# Fitting a Helical Minibinder to a DUF479 Protein

One arginine stands out on the target, a DUF479 domain-containing protein from Gammaproteobacteria. It sits at the end of a helix, where two helices of a 73-residue minibinder and the loop between them gather around it.

Target sequence: MNYLAHLFLAPNDPQQQLGGLIADFTRGRLETLAEHYSEGVIQGIALHRQIDRFTDEHRWVIQSKVRFSKEYRRYSGIILDILYDHFLSCYWTVYSELDRAGLIQEFYRLLIQEQVCLPPRLKTLIPRIVDEDWLGSYHDLDLLGQVYQRMSARLQRTNPLGDAIVEVRRLYPQLSDDFKRFFPELVTFSQQQQRVLSQT

Starting binder sequence: SEEDDEDRRFFRRALYLILFALMMAGEDKQDEEMQRLFDELYDRVNDEDDKDDERMRRILDRIMDIFDRLFGQ

Here is the predicted structure of the unmutated complex.
Amino acid sequence: MNYLAHLFLAPNDPQQQLGGLIADFTRGRLETLAEHYSEGVIQGIALHRQIDRFTDEHRWVIQSKVRFSKEYRRYSGIILDILYDHFLSCYWTVYSELDRAGLIQEFYRLLIQEQVCLPPRLKTLIPRIVDEDWLGSYHDLDLLGQVYQRMSARLQRTNPLGDAIVEVRRLYPQLSDDFKRFFPELVTFSQQQQRVLSQT
Amino acid sequence: SEEDDEDRRFFRRALYLILFALMMAGEDKQDEEMQRLFDELYDRVNDEDDKDDERMRRILDRIMDIFDRLFGQ
């Protein structure tokens, strides 16, 4: 799961929403990080890490990876990381009553407002995240095809990632069904972990 | 261990973030060292048995140095 999913799954709390993105820029024990970040941010980092672990270990996510033909399977992880956020974007109204574009724009305002307090490398990316609309970009499947092509060009090894959209389209119904079986379980897991985290 | 698995997930997320940033930027600037480092880090972060977190950290730091020089203006 990628940035849109982590925003969707986060509690409606600005500090925890920030923590969900800050997690990609922080390493090490939460106790050490708590010396530098608010309790809300730490809860957001913890939730993000638990979501990633749950996703990696989930039977339907593993099933999605093994559906790819052998030549793509090495790259199935990064292909699915973007594709599952695409499914969330497409099926948004099944899972949320909130306006997707509105939620994303509110989060971008939060990033700009709080950027002084963010990790230096996240701070340098904020203009790109906002101006390029990273969280809103998942909806367009043709754009994802361009994303896979550009990603392929960044690797030195000859790789099939540049043609991944062909494999994604071939497997689209099956991968969509895997997501629909997986995501409700992830939502339930995330809500349970939020309750546990809030008790500290 | 869970700490080793968490570090591997961190380096994987950092790698995917940088690749996503490059994809979204529309920039065509390339660096042969960065491409080699992307290949190596990709293999390491996707190998459940790889426990060399220090090597992954060094690769990521070097990738970020190159990225900042190419796109950090």

That arginine is the target's Arg154. The binder's first helix runs across both charged and hydrophobic parts of the site, its second lies against the loop following Arg154, and its third touches the edge of the interface. All structures and binding effects described here, however plausible, are computed rather than measured. Each variant is compared with the parent, the best design up to that point.

## The polar contacts of helices 1 and 2

Consider the mutation of glutamine 35 to tyrosine in binder helix 2. Relative to the parent, predicted affinity is lowered. Gln35 hydrogen-bonds to the backbone of target Ala153 and rests against Arg154 and Gln156. Tyrosine hydrogen-bonds to Arg154 instead and loses the other two partners, suggesting that the slender amide fits here better than a ring. Glutamine stays.

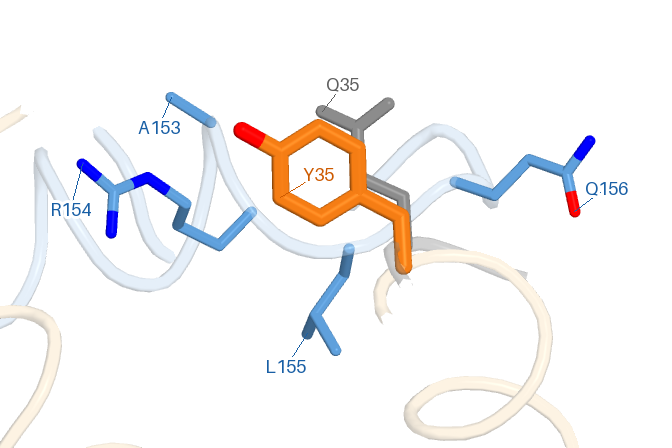
Glutamine 35 to tyrosine, with the old side chain in gray, the new one in orange, and target Ala153, Arg154, Leu155 and Gln156 in blue. These views use one predicted model apiece and draw its polar contacts as dashes; the discussion ignores those that don't recur across predictions.

With tyrosine 16 to phenylalanine and tyrosine 42 to glutamine introduced, predicted affinity falls sharply. The tyrosines, in helices 1 and 2, hydrogen-bond to the target backbone at Ile78 and Arg74, respectively. Phe16 finds additional neighbors but lacks the hydroxyl for that bond, while Gln42 only grazes target Arg74, Tyr75 and Ile78. Either loss could be responsible, and both mutations are dropped.

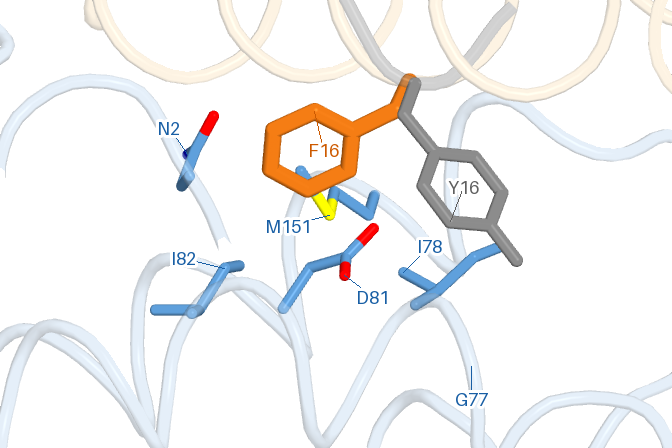
Tyrosine 16 to phenylalanine, among target Asn2, Gly77, Ile78, Asp81, Ile82 and Met151.

The variant combining arginine 13 to asparagine with alanine 25 to methionine shows better predicted binding. In helix 1, Asn13 trades salt bridges with target Asp24 and Asp81 for hydrogen bonds to Asp24 and Asp52. In the following loop, Met25 lies against target Arg128, which alanine scarcely reaches. A compact polar group, added packing or both may help. The pair is carried forward.

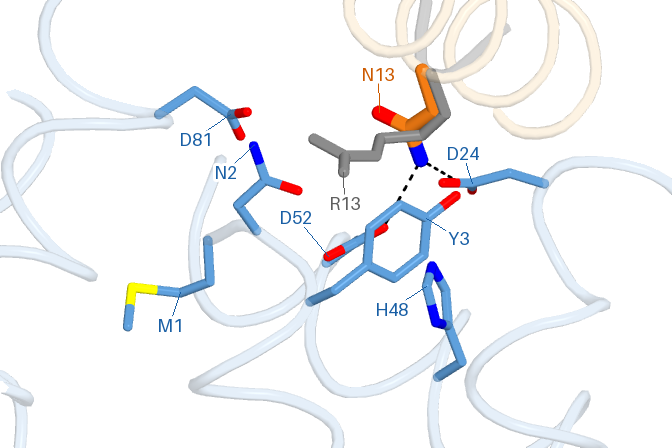
Arginine 13 to asparagine, near target Asn2, Asp24, Asp52 and Asp81.

Incorporating tyrosine 16 to valine and arginine 36 to proline is expected to reduce affinity greatly. Val16 still touches target Ile78 but loses the backbone hydrogen bond and the contacts with Gly77 and Asp81. Pro36 keeps the contact with target Gln156, yet proline lacks a backbone NH and may strain helix 2. The two effects cannot be separated, and the parent stands.

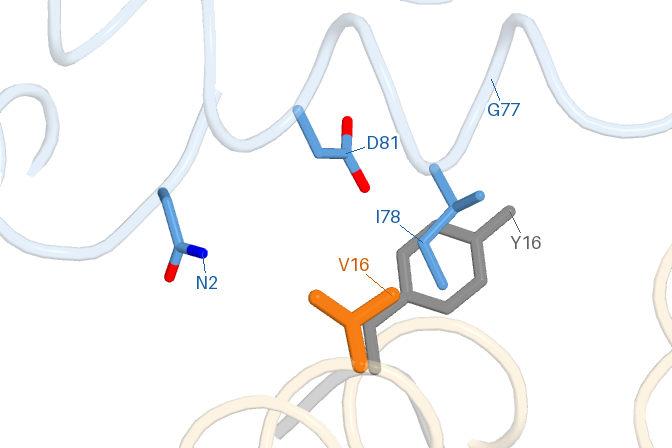
Tyrosine 16 to valine, beside target Asn2, Gly77, Ile78 and Asp81.

Consider arginine 9 to tyrosine together with aspartate 43 to tyrosine. Predicted affinity is far below the parent's. Arg9 in helix 1 pairs with target Asp56, and Asp43 in helix 2 pairs with target Arg74 and Arg157. Tyr9 stays in contact without the charge, and Tyr43 hardly meets either arginine. The lost salt bridges probably matter, although binder Asp39 gains one with Arg157. Neither mutation is kept.

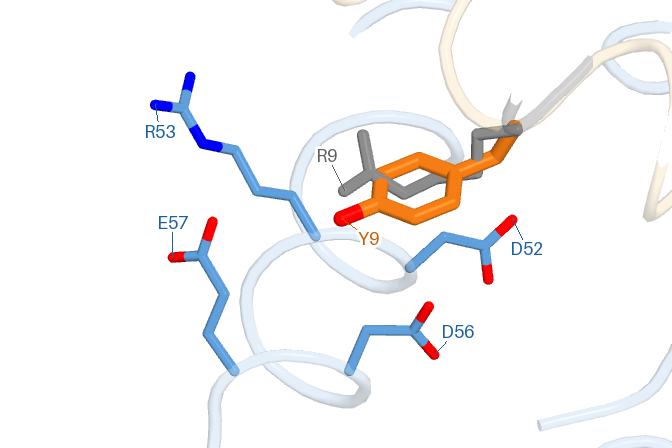
Arginine 9 to tyrosine, facing target Asp52, Arg53, Asp56 and Glu57.

With tyrosine 42 to tryptophan introduced, modelled affinity holds steady. Like tyrosine, tryptophan offers an aromatic surface and a hydrogen-bond donor. It preserves the bond to the backbone of target Arg74 and the packing against Arg74, Tyr75 and Ile78. An added contact with Leu155 brings no evident benefit, so Tyr42 remains.

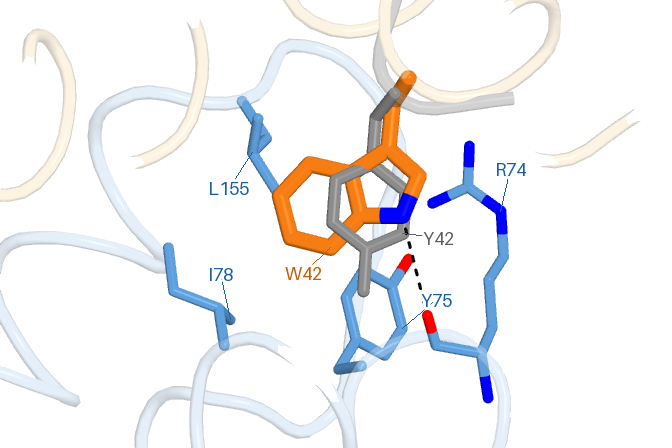
Tyrosine 42 to tryptophan, with target Arg74, Tyr75, Ile78 and Leu155.

## Helix 3 and the interface rim

The phenylalanine 67 to alanine variant shows essentially unchanged predicted binding. In the parent, this helix 3 ring only brushes target Leu125, and alanine makes no lasting contact. So marginal a contact apparently costs little to remove, but nothing is gained, and Phe67 is retained.

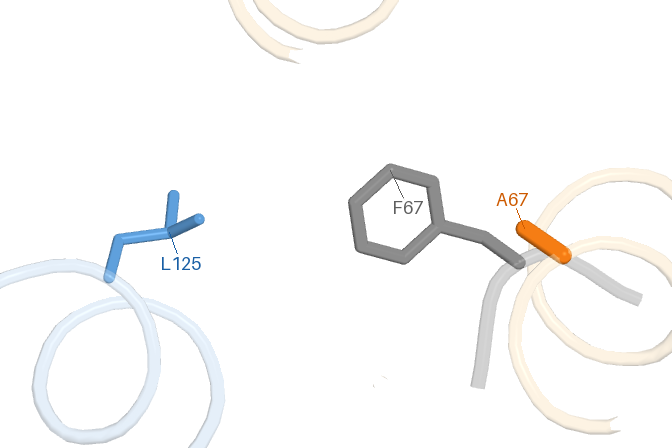
Phenylalanine 67 to alanine, opposite target Leu125.

Incorporating arginine 36 to asparagine is not expected to alter affinity appreciably. Both side chains rest against target Gln156 from helix 2, which suggests that this contact needs neither the length nor the charge of arginine. The parent is unchanged.

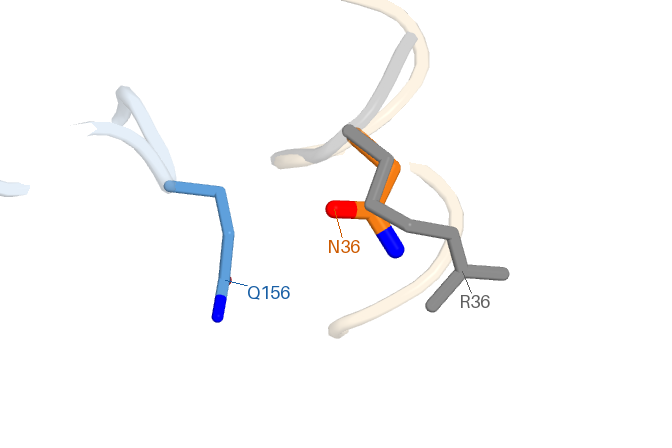
Arginine 36 to asparagine, next to target Gln156.

Consider aspartate 53 to phenylalanine in helix 3. Relative to the parent, predicted affinity is raised. Both residues make only glancing contact with target Arg27, so the contacts do not explain the gain. Replacing a charge with a hydrophobic ring might instead affect the binder's own structure. Phe53 joins the parent.

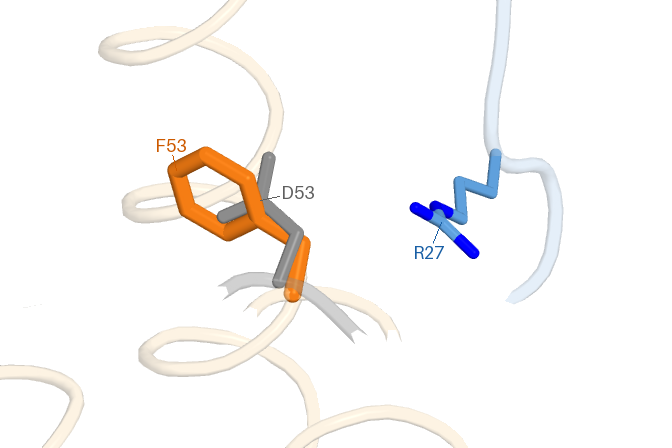
Aspartate 53 to phenylalanine, near target Arg27.

With methionine 64 to tryptophan introduced, computed affinity rises. From helix 3, Met64 lies against target Arg121, and tryptophan keeps that contact while also reaching Phe25. A broad aromatic ring plausibly covers this surface better than a thin, flexible chain, and such rings pack well against arginine. Trp64 is carried forward.

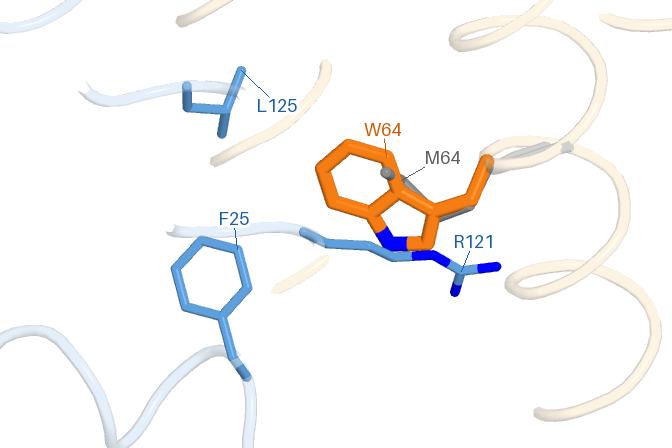
Methionine 64 to tryptophan, with target Phe25, Arg121 and Leu125.

## The aromatic and charged patches along helix 1

The variant pairing phenylalanine 20 to methionine with tryptophan 64 to tyrosine shows about the same predicted binding. Met20 preserves packing against target Trp134 and Tyr138 while exchanging Met151 for Asn2. Tyr64 keeps target Arg121 but loses Phe25, so an aromatic ring may matter more than that particular contact. The mutations could also offset each other, and neither is adopted.

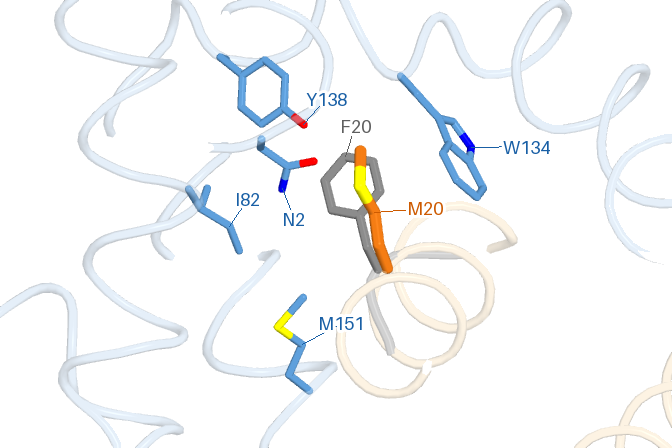
Phenylalanine 20 to methionine, among target Asn2, Ile82, Trp134, Tyr138 and Met151.

Incorporating glutamate 6 to arginine is predicted to leave affinity much as it is. The mutation removes a salt bridge with target Arg49 and puts a positive charge near both Arg29 and Arg49, though packing against Arg49 persists. Water may screen these charges near the start of helix 1. Glu6 stays.

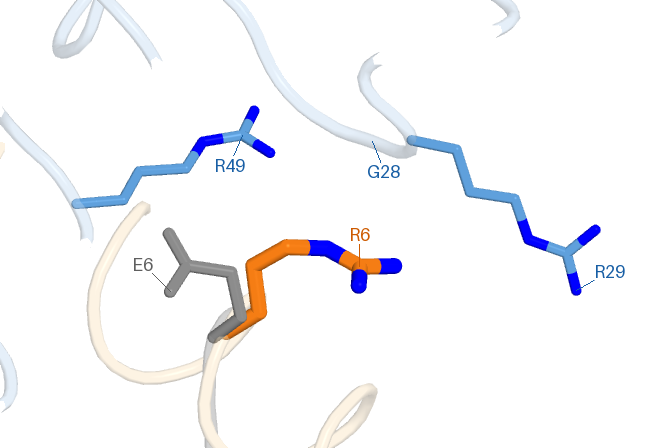
Glutamate 6 to arginine, near target Gly28, Arg29 and Arg49.

Consider arginine 9 to glutamate, one helical turn along. Relative to the parent, modelled affinity is lowered. Glu9 gains a salt bridge with target Arg53 but sets a negative charge beside Asp56, arginine's former partner. Binder Glu2 also loses its bridge to Arg53, and Tyr16 its hydrogen bond to target Ile78. Both replacements tried at position 9 give up the Asp56 pairing, which argues for its importance. Arg9 is retained.

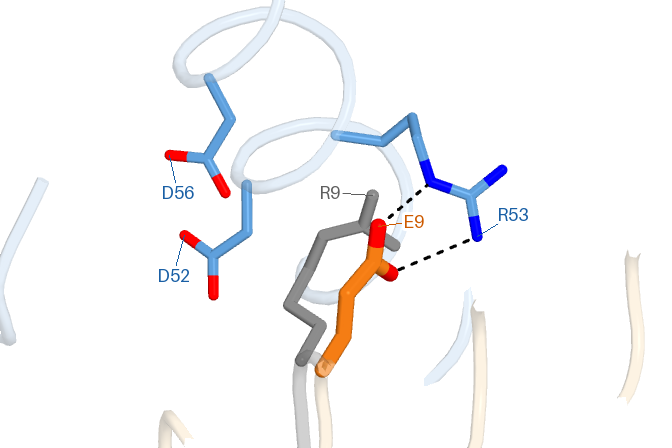
Arginine 9 to glutamate, facing target Asp52, Arg53 and Asp56.

## The connecting loop and its flanking helices

With lysine 29 to aspartate introduced, predicted affinity stays level. This loop residue hydrogen-bonds to target Arg154 through its backbone, which aspartate does too. That probably explains why reversing the side chain's charge matters so little. The parent keeps Lys29.

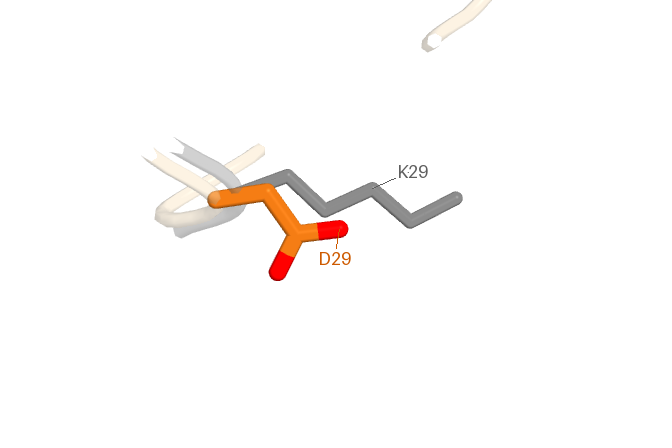
Lysine 29 to aspartate, with no target residue close enough to be drawn.

The asparagine 46 to aspartate variant shows no clear change in predicted binding. Asn46 in helix 2 has no stable partner on the target, whereas aspartate forms a salt bridge with Arg74. That arginine already pairs with binder Asp43, so a second acid may add little. The mutation is set aside.

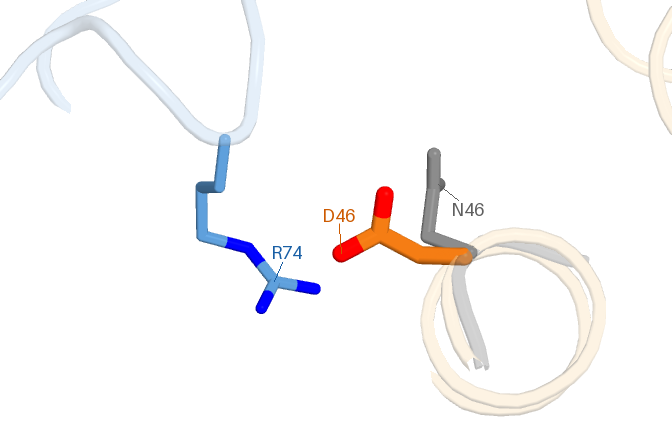
Asparagine 46 to aspartate, beside target Arg74.

Incorporating aspartate 28 to glutamate and aspartate 39 to histidine has little effect on computed affinity. Either acid at loop position 28 merely skims target Arg154. In helix 2, His39 gives up aspartate's close packing and its hydrogen bonds to the backbone of target Gln156 and Arg157. The contacts do not explain why this loss is tolerated. Both aspartates remain.

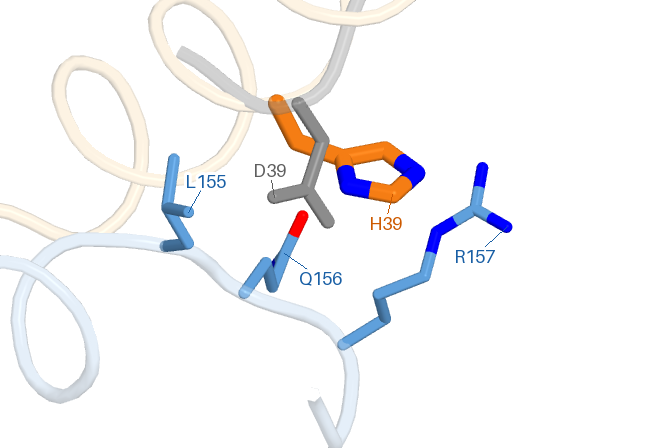
Aspartate 39 to histidine, alongside target Leu155, Gln156 and Arg157.

Consider methionine 23 to glycine together with glycine 26 to proline. Relative to the parent, predicted affinity is raised. Near the end of helix 1, Gly23 loses packing against target Val147 and Arg150 but keeps its backbone hydrogen bond to Arg150. Pro26 in the loop has little contact with the target. Nearby, binder Leu19 gains target Ile78 and Leu155, and binder Phe20 exchanges Met151 for Ile82. Removing bulk may let the helix settle, and proline may stiffen the loop, but neither effect is isolated. Both mutations are carried forward.

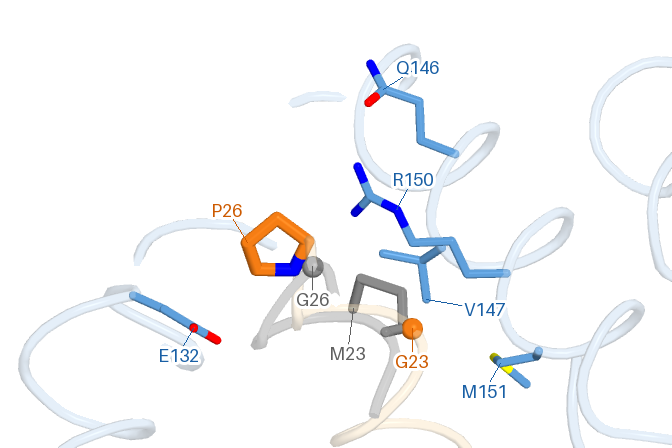
Methionine 23 to glycine and glycine 26 to proline, near target Glu132, Val147, Arg150 and Met151.

With phenylalanine 38 to leucine introduced, expected affinity holds steady. Phe38 in helix 2 lies against target Arg154 and Leu155, while leucine reaches only Arg154. A smaller hydrophobic side chain seems sufficient but offers no advantage, so Phe38 stays.

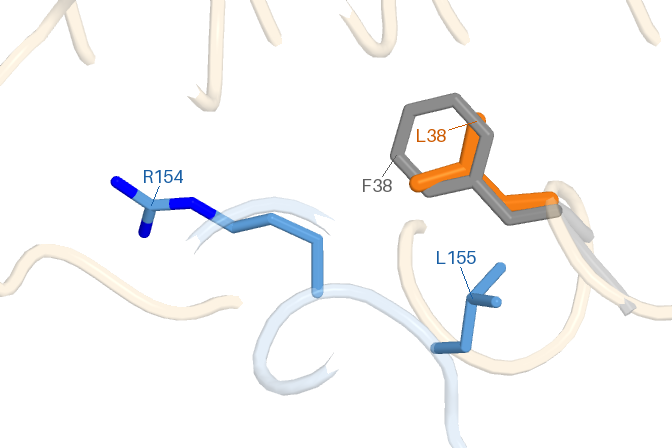
Phenylalanine 38 to leucine, against target Arg154 and Leu155.

## The interface as a whole

The best design combines arginine 13 to asparagine, methionine 23 to glycine, alanine 25 to methionine, glycine 26 to proline, aspartate 53 to phenylalanine and methionine 64 to tryptophan. It is predicted to bind far better than the starting design, and its interface is modelled with confidence.

Final binder sequence: SEEDDEDRRFFRNALYLILFALGMMPEDKQDEEMQRLFDELYDRVNDEDDKDFERMRRILDRIWDIFDRLFGQ

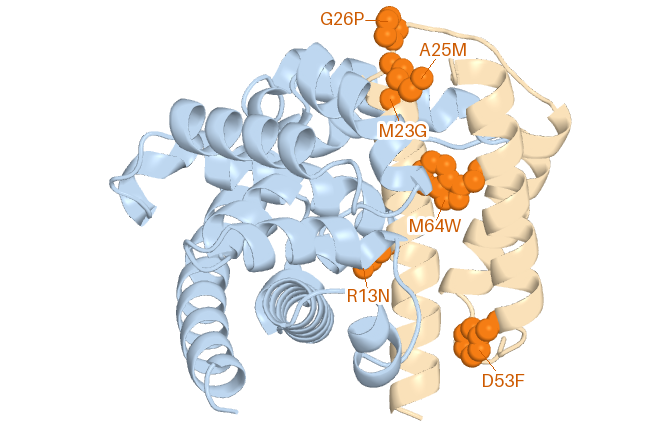
The whole final complex, with the target in pale blue, the binder in pale orange and side chains that differ from the start as orange spheres.

The predictions favor a binder that combines hydrophobic packing with hydrogen bonds to the target's backbone. They prefer glutamine to tyrosine at binder position 35 and accept either tyrosine or tryptophan at 42. Tyrosine at 16 and aspartate at 43 also appear preferred, though that evidence comes from paired mutations. Position 9 favors arginine, opposite target Asp56.

In the model, binder Phe10, Leu17, Leu19, Phe20 and Met24 supply the hydrophobic face of helix 1, while Leu22, the loop backbone and a hydrophobic residue at 38 enclose target Arg154. The predictions further favor a large aromatic residue at 64, phenylalanine at 53, and two pairs, Asn13 with Met25 and Gly23 with Pro26. Positions 6, 29, 46 and 67 tolerate the replacements tried.

The changes to avoid, on these predictions, are an acid at 9 and tyrosine at 35. With less certainty, the same goes for proline at 36, tyrosines in place of the charges at 9 and 43, and side chains at 16 or 42 that fail to hydrogen-bond to the target's backbone.